# Reading an antibody interface on a helix-turn-helix domain

A methionine, flexible and nonpolar, sits beside a phenylalanine on one helix of the target, a helix-turn-helix domain from Eubacteriales. The binder facing it is an antibody Fv. Every structure and binding effect here is computed rather than measured, so each is at best a plausible estimate.

Target sequence: MAKVMVEVKQVDLKTFRQMFGIPEHTVQRWVHTKNFPAYKLGQKWYVDLKAFEKWRETEHANSYKYA

Starting design: VH: QVQLQQSGAELSKPGASVKMSCKASGYTFTLYSLHWIKQRPGQGLEWIGYIDPLEGETEYNQNFKDKATLTADKSSSTAYMELSSLTSEDSAVYYCARLYPAFAYWGQGTTLTVSS VL: DIQLTQSPSSLAVSAGDNVTMSCKSSQSLLASENGIIFLAWYQQKPGQSPKLLIYWASNLQSGVPDRFTGSGSGTDFTLTISRVQVEDLAIYYCHQNFDGHTFGGGTKLEIK

Predicted starting complex, target first:
């Protein structure tokens, strides 16, 4: 029986910051940004990792600098 | 292919400052934090700090807070570290490294020699 | 501050031996909500930059031979090298990024 590697698909904000080395202030700004791929479940924010990679590749983060 | 290319060796005098660089290629520079690590001759690894290249935000090891200054230039995909008030204890190899999933990519290192 | 203590500080073995080395953390490195353990292992050969071997305690980095195995939970971690080869001569470091960044003092592996 073959084992399937489970990919981590979403993480809470603390884990997200640890994975990518992102300051808390920056992440708090990002989760309140219209197109940032996060959602709130209860009192906690979660980031969709696949969507995050796409979000940064499409230059969305750079465009907020000038909006 | 991800590469981190660091600037060449430095020879400096005590009390001076030095600025070294780490040029990134093969990935989106602003997607990942860039870290700096010190290794004195024959010794282990010591984390200095990181920069988030997207917004220029930094965090430092308390031991380097008054020693190192990290900056980045998004247009050239280059990170910089300046070391001030040099002493012989600053003689080391300095690495830049990209975080995710851990330090998967390292520069080749910049050797700093501080001598009178 | 999270301390990482590696043992032994050095060891010498014959080619073909299996080798085990330890890294102990002063605090848990487990992100309990998703099971990620923020512990990595690096190999540094003489004159070279460190090379990532294992991330998140047990995940093998791309391009690393599967004779390298990481294991452990929360605070106690092990790197195992099966059938050690001459090119495995190096210093091995553990590293945590659960809170800040800390490296262990290293384990030097020599081949007789």
């Amino acid at each position: 029986m073959a084992k399937v590697m489970v990919e981590v698909k979403q993480v809470d904000l603390k884990t997200f910051r640890q994975m990518f080395g992102i300051p808390e202030h920056t992440v708090q700004r990002w989760v309140h940004t219209k197109n940032f791929p996060a959602y709130k479940l209860g009192q906690k924010w979660y980031v969709d990792l696949k969507a995050f990679e796409k979000w940064r590749e499409t230059e969305h983060a750079n465009s907020y600098k000038y909006a | 292919q991800v590469q981190l290319q660091q600037s060449g060796a430095e020879l400096s005098k005590p009390g001076a400052s030095v600025k070294m660089s780490c040029k990134a290629s093969g990935y989106t520079f602003t997607l990942y934090s860039l870290h700096w690590i010190k290794q004195r001759p024959g010794q282990g690894l010591e984390w200095i700090g990181y920069i988030d290249p997207l917004e220029g935000e930094t965090e430092y090891n308390q031991n380097f807070k008054d020693k190192a200054t990290l900056t980045a230039d998004k247009s050239s995909s280059t990170a910089y570290m300046e070391l001030s008030s040099l002493t012989s204890e600053d003689s080391a190899v300095y690495y830049c490294a990209r975080l995710y999933p851990a330090f998967a990519y390292w520069g080749q290192g910049t050797t700093l020699t501080v001598s009178s | 501050d999270i301390q990482l203590t590696q043992s032994p500080s050095s060891l010498a073995v014959s080619a073909g031996d299996n080798v085990t080395m330890s890294c102990k953390s002063s605090q848990s490195l487990l992100a309990s909500e998703n099971g990620i353990i923020f512990l990595a292992w690096y190999q540094q050969k003489p004159g070279q930059s460190p090379k990532l071997l294992i991330y998140w305690a047990s995940n093998l980095q791309s391009g690393v031979p599967d004779r390298f195995t990481g294991s452990g939970s929360g605070t106690d971690f092990t790197l195992t090298i099966s059938r050690v080869q001459v090119e495995d001569l190096a210093i091995y470091y553990c590293h945590q990024n659960f809170d800040g960044h800390t490296f262990g003092g290293g384990t030097k592996l020599e081949i007789k």

HC and LC mark the binder's heavy and light chains, each numbered sequentially. At the start, HC Y100 and LC I36, F38 and W56 surround target M19, while HC L31 and L54 reach target R56.

Each variant is built on and compared with the reference, the best design so far. Substitutions carry forward only when a variant is favored.

## 1. HC E59V

What does valine do at this CDR-H2 position?

Prediction: The calculation has no preference. Valine rests against target P23, which glutamate only grazed, but the closer contact brings no evident gain.

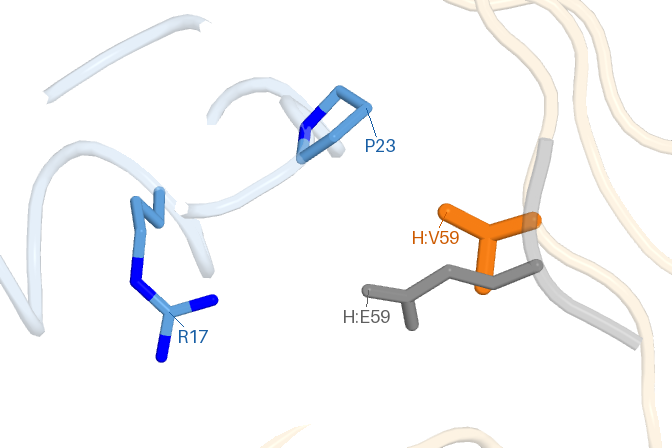
HC E59V is shown near target R17 and P23, with the old side chain gray, the new one orange and target residues blue. In every panel, a dashed line is a polar contact in that particular model; the discussion ignores those that don't recur across predictions.

## 2. HC S33W + LC E33W

How do tryptophans fare in CDR-H1 and CDR-L1?

Prediction: The pair is disfavored by the calculation. HC S33 hydrogen-bonded to the target F20 backbone, and LC E33 formed a salt bridge with target K44. No reliable pose emerges, so crowding and lost polar bonds are only possible explanations.

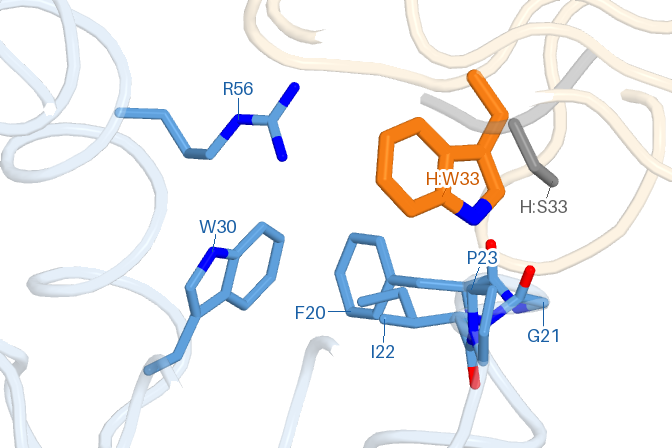
HC S33W is shown with target F20, G21 and P23.

## 3. HC L31D + HC E55Y

What if CDR-H1 gains an acid while CDR-H2 loses one?

Prediction: The calculation strongly favors this variant, which becomes the reference. The binder adopts a different pose. HC L31 lay against target R56, whereas aspartate forms a salt bridge with target R29 and meets T26 through packing and a backbone hydrogen bond. HC E55Y trades bonds to target R29 and W30 for packing on H25. The new charge pair may help, but this variant isolates neither substitution.

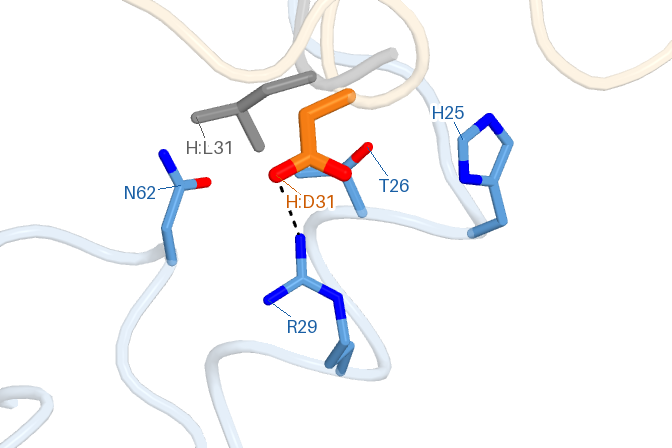
HC L31D is shown near target T26 and R29, with the old binder laid onto the new pose.

## 4. HC T30L + LC N97Q

What follows from larger side chains in CDR-H1 and CDR-L3?

Prediction: This combination is disfavored. HC T30L loses a faint touch on target H25 and T26, and LC N97Q keeps only part of the hydrogen bonding to target Q18. The pose shifts, adding contacts elsewhere but parting HC D31 from target T26 and R29, which may be the cost.

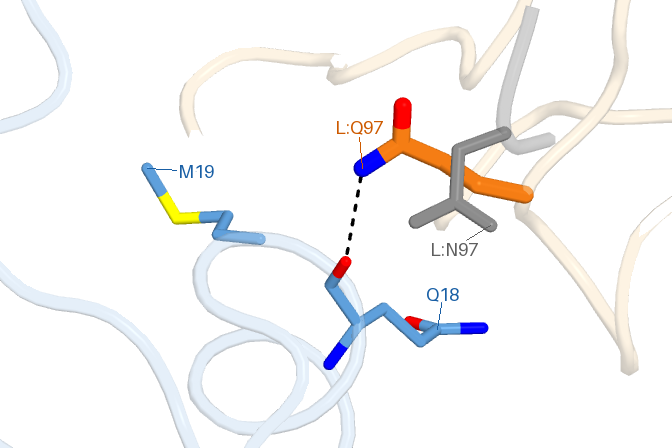
LC N97Q appears beside target Q18 and M19.

## 5. HC S33N + HC L99I

How do asparagine in CDR-H1 and isoleucine in CDR-H3 fare?

Prediction: They are favored by the calculation, and both enter the reference. Glancing contacts become packing: HC N33 on target P23, and HC I99 on target F20 and G21. A closer fit around this helix end and loop probably helps.

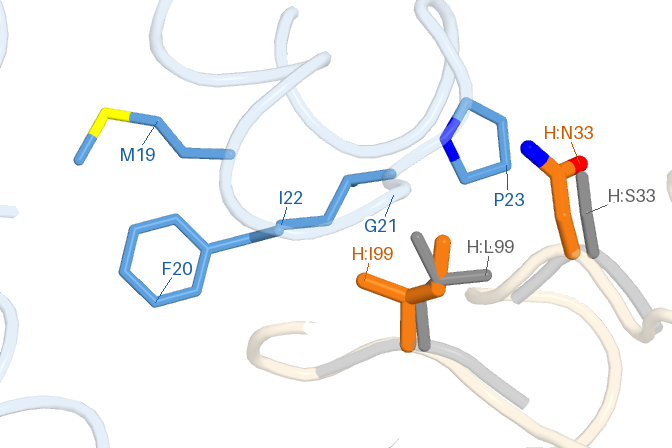
HC L99I and HC S33N are shown with target F20, G21 and P23.

## 6. LC F38H + LC S62D

What happens with histidine in CDR-L1 and aspartate in CDR-L2?

Prediction: The calculation strongly disfavors them. LC F38 packed against target Q18 and M19, while LC S62 had no lasting contact. The variant cannot be placed reliably, but a smaller, polar ring plausibly suits the methionine less well.

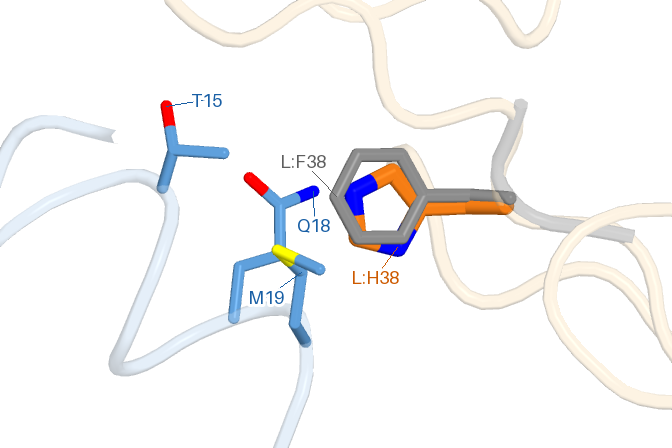
LC F38H is laid onto the earlier pose, near target T15, Q18 and M19.

## 7. HC Y100Q + LC F38K

What if two aromatic rings give way to flexible polar side chains?

Prediction: The variant is heavily disfavored. In CDR-H3, HC Y100 nestled among target F20, I22, W30, F52 and R56; glutamine reaches only R56. LC F38K exchanges packing for a hydrogen bond to the target Q18 backbone. The pose shifts, and other HC contacts with target F20 and P23 disappear. Lost nonpolar packing is the likely cause, though each substitution's share is unknown.

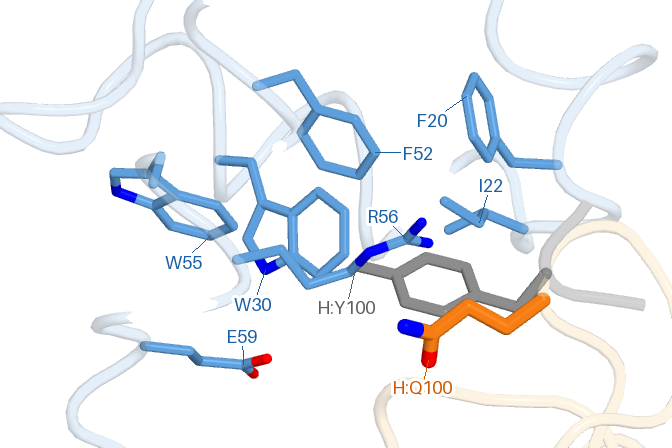
HC Y100Q is shown among target F20, I22, W30, F52 and R56.

## 8. LC I36V

Does trimming this CDR-L1 side chain matter?

Prediction: It is neither favored nor disfavored. Valine retains the contact with target M19 and also meets V8, so either branched residue seems adequate.

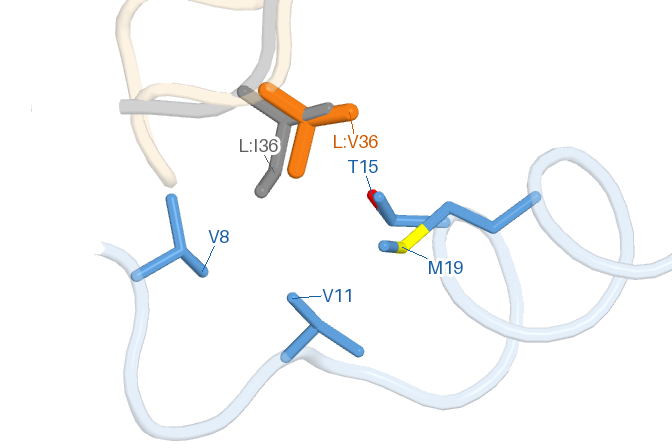
LC I36V appears with target V8 and M19.

## 9. LC N34H

How does histidine compare with asparagine in CDR-L1?

Prediction: The calculation rates them about equally. Both pack on target V11 and T15. Histidine drops the hydrogen bond to target T15 but adds contact with D12, perhaps an even trade.

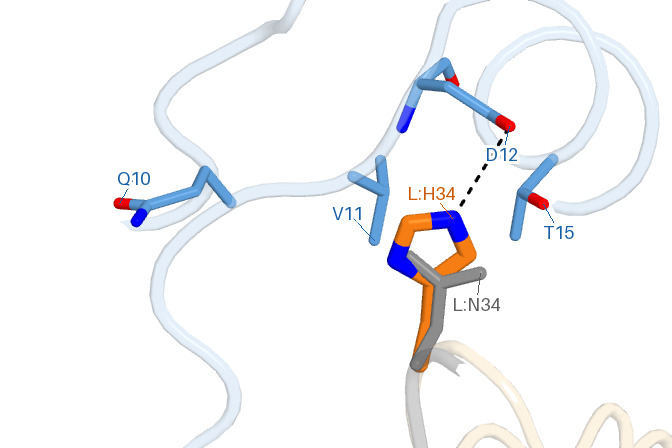
LC N34H is shown beside target V11, D12 and T15.

## 10. HC Y32Q

What comes of removing this CDR-H1 ring?

Prediction: The variant is level with the reference. Tyrosine leaned on target W30, while glutamine merely brushes target F20, P23 and T26. The contacts do not explain why this loss is tolerated.

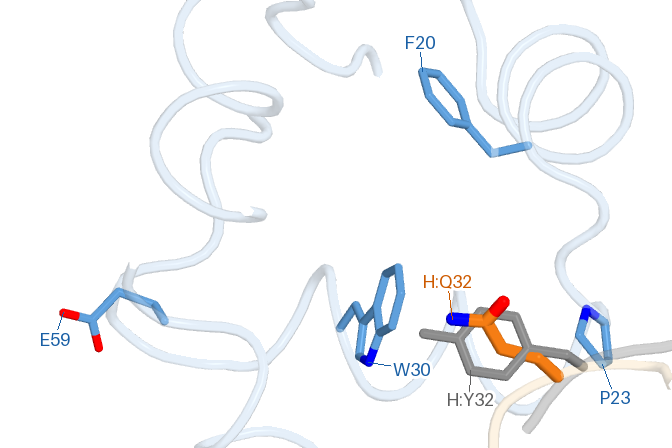
HC Y32Q is shown with target F20, P23 and W30.

## 11. LC F38E + LC W56L

How do glutamate and leucine fare in place of two LC aromatics?

Prediction: They are strongly disfavored by the calculation. LC F38 and, in CDR-L2, LC W56 both covered target M19, with the tryptophan also touching target F20. No dependable pose results; a charge and a smaller side chain presumably match this nonpolar patch poorly.

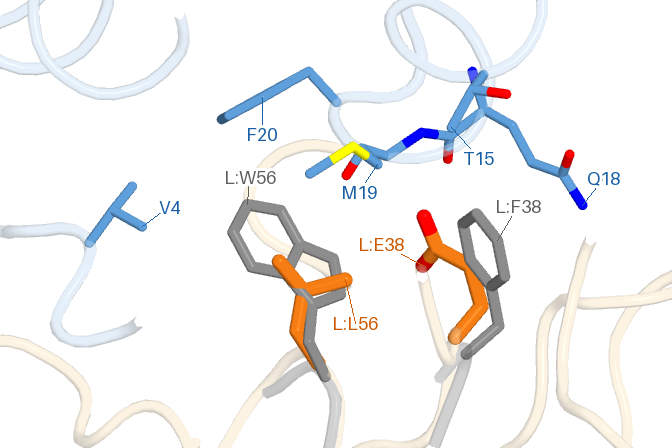
LC F38E and LC W56L are laid onto the earlier pose, near target Q18, M19 and F20.

## 12. HC N33S + HC Y55E

What if these positions return to their starting residues?

Prediction: The calculation is indifferent, so HC N33 and Y55 stay. Serine only skims target P23, and glutamate gives up tyrosine's contact with target H25. That suggests, without separate tests, that HC D31 and I99 account for more of the earlier gains.

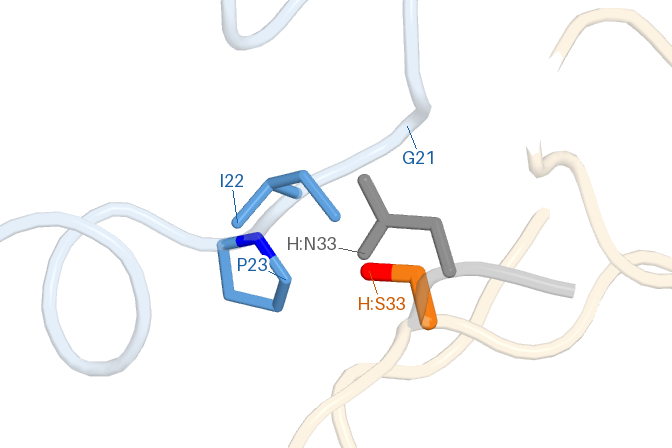
HC N33S appears near target G21, I22 and P23.

## 13. LC F98L

What does leucine do at this CDR-L3 position?

Prediction: Neither residue is favored over the other. Both hydrogen-bond to target Q18 through their backbone, which needs no ring.

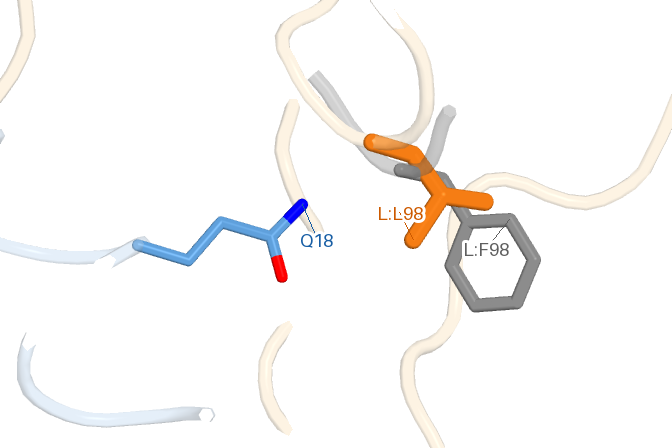
LC F98L is shown with target Q18.

## 14. LC F38Y + LC N59K

What follows from an added hydroxyl in CDR-L1 and a lysine in CDR-L2?

Prediction: The calculation disfavors this pair by a wide margin. LC F38Y replaces packing on target Q18 and M19 with a hydrogen bond to the Q18 backbone. The shifted pose gains hydrogen bonds to target W30 and R56 but loses HC contacts with target F20 and P23. Neither residue at LC 59 steadily touches the target, making the hydroxyl the likelier cause.

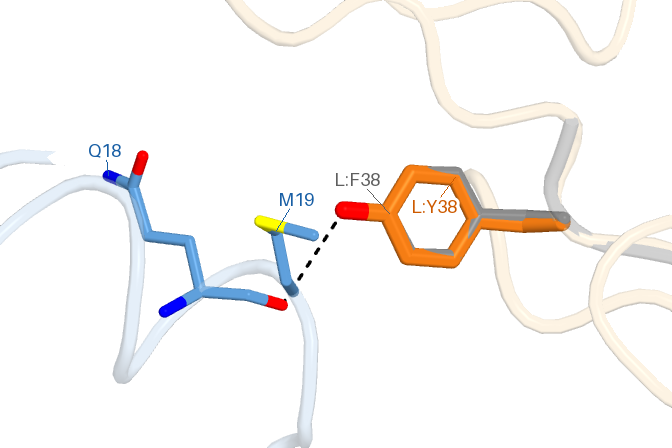
LC F38Y is shown near target Q18 and M19, with the old binder laid onto the new pose.

## 15. LC F98H

How does a polar ring fare in CDR-L3?

Prediction: The calculation leans neither way. Although the pose shifts, histidine keeps the backbone hydrogen bond to target Q18, as leucine did.

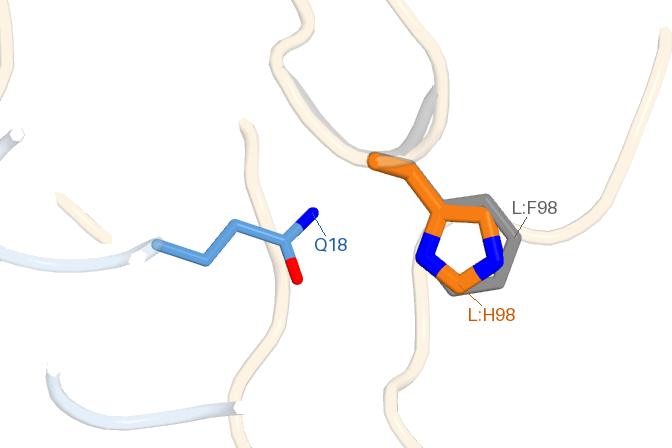
LC F98H appears beside target Q18.

## 16. HC T30S

Does losing a methyl group in CDR-H1 matter?

Prediction: The outcome is essentially unchanged. Both residues only graze target H25 and T26, so little seems to depend on the methyl.

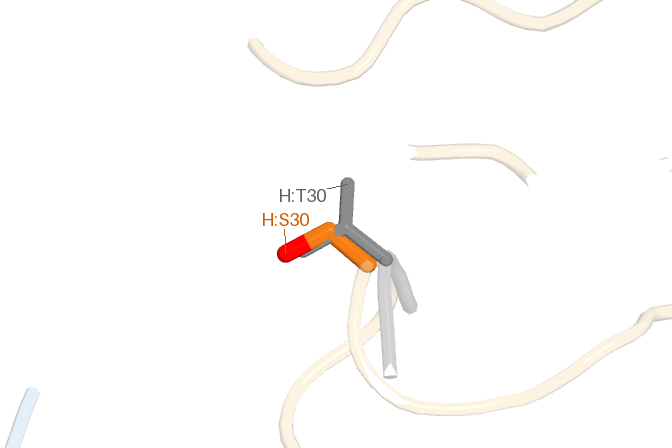
HC T30S is shown with no target residue near enough to draw.

## 17. LC S62N

What does asparagine bring to this CDR-L2 position?

Prediction: It is neither favored nor disfavored by the calculation. Neither residue holds a target contact. This tolerance hints that LC F38H drove the loss in variant 6, although aspartate's charge is not tested alone.

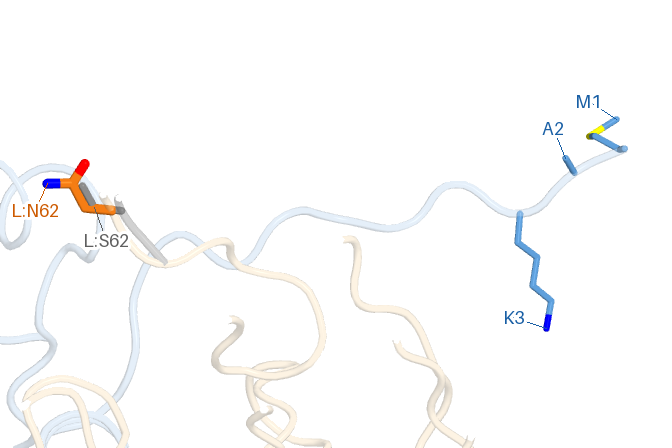
LC S62N is shown with target M1, A2 and K3.

## 18. HC P101G

What if glycine replaces the proline in CDR-H3?

Prediction: Glycine is favored by the calculation and joins the reference. Proline packed on target F20; glycine instead makes a backbone-to-backbone hydrogen bond with target M19. Its flexibility and backbone NH, which proline lacks, may permit this. As the pose shifts, HC N33 gains a backbone bond to target G21 and LC F38 reaches target T15, while HC Y100 loses its backbone bond to target R56.

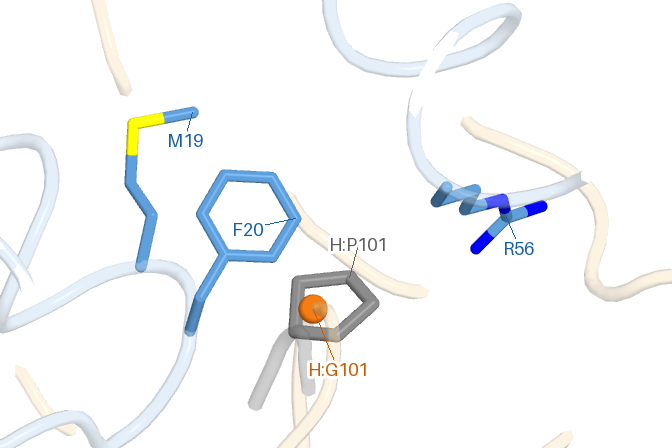
HC P101G appears with target M19, F20 and R56.

## The resulting design

The best design carries HC L31D + S33N + E55Y + L99I + P101G, with LC unchanged. The calculation strongly favors it over the start and predicts its interface with confidence.

Final design: VH: QVQLQQSGAELSKPGASVKMSCKASGYTFTDYNLHWIKQRPGQGLEWIGYIDPLYGETEYNQNFKDKATLTADKSSSTAYMELSSLTSEDSAVYYCARIYGAFAYWGQGTTLTVSS VL: DIQLTQSPSSLAVSAGDNVTMSCKSSQSLLASENGIIFLAWYQQKPGQSPKLLIYWASNLQSGVPDRFTGSGSGTDFTLTISRVQVEDLAIYYCHQNFDGHTFGGGTKLEIK

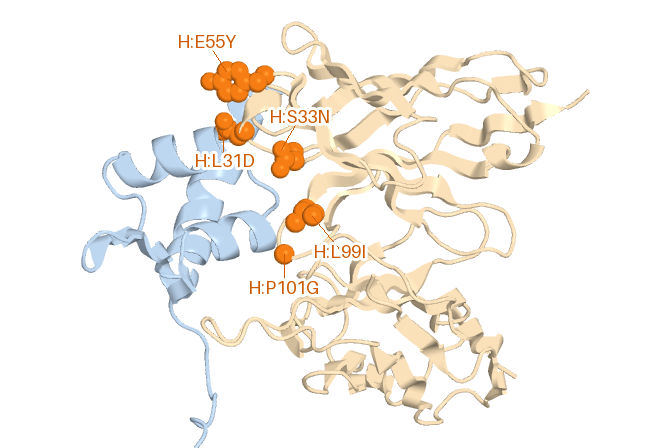
The whole complex shows the target in pale blue, the binder in pale orange and side chains that differ from the start as orange spheres.

## What this target wants

The predictions favor nonpolar cover over target M19 and F20, from aromatic LC F38, LC W56 and HC Y100 and branched HC I99 and LC I36, where valine also serves. Around that patch, they favor glycine at HC 101 for backbone pairing with target M19 and, apparently, an acid at HC 31 facing target R29. LC N97 and the LC 98 backbone hold target Q18, leaving the LC 98 side chain fairly free to vary.

The predictions argue most against polar or charged replacements for LC F38: every variant carrying one is strongly disfavored, although each has a second substitution. On weaker, likewise paired evidence, they discourage shrinking HC Y100 or LC W56, enlarging HC T30 or LC N97, and placing tryptophan at HC 33 or LC 33.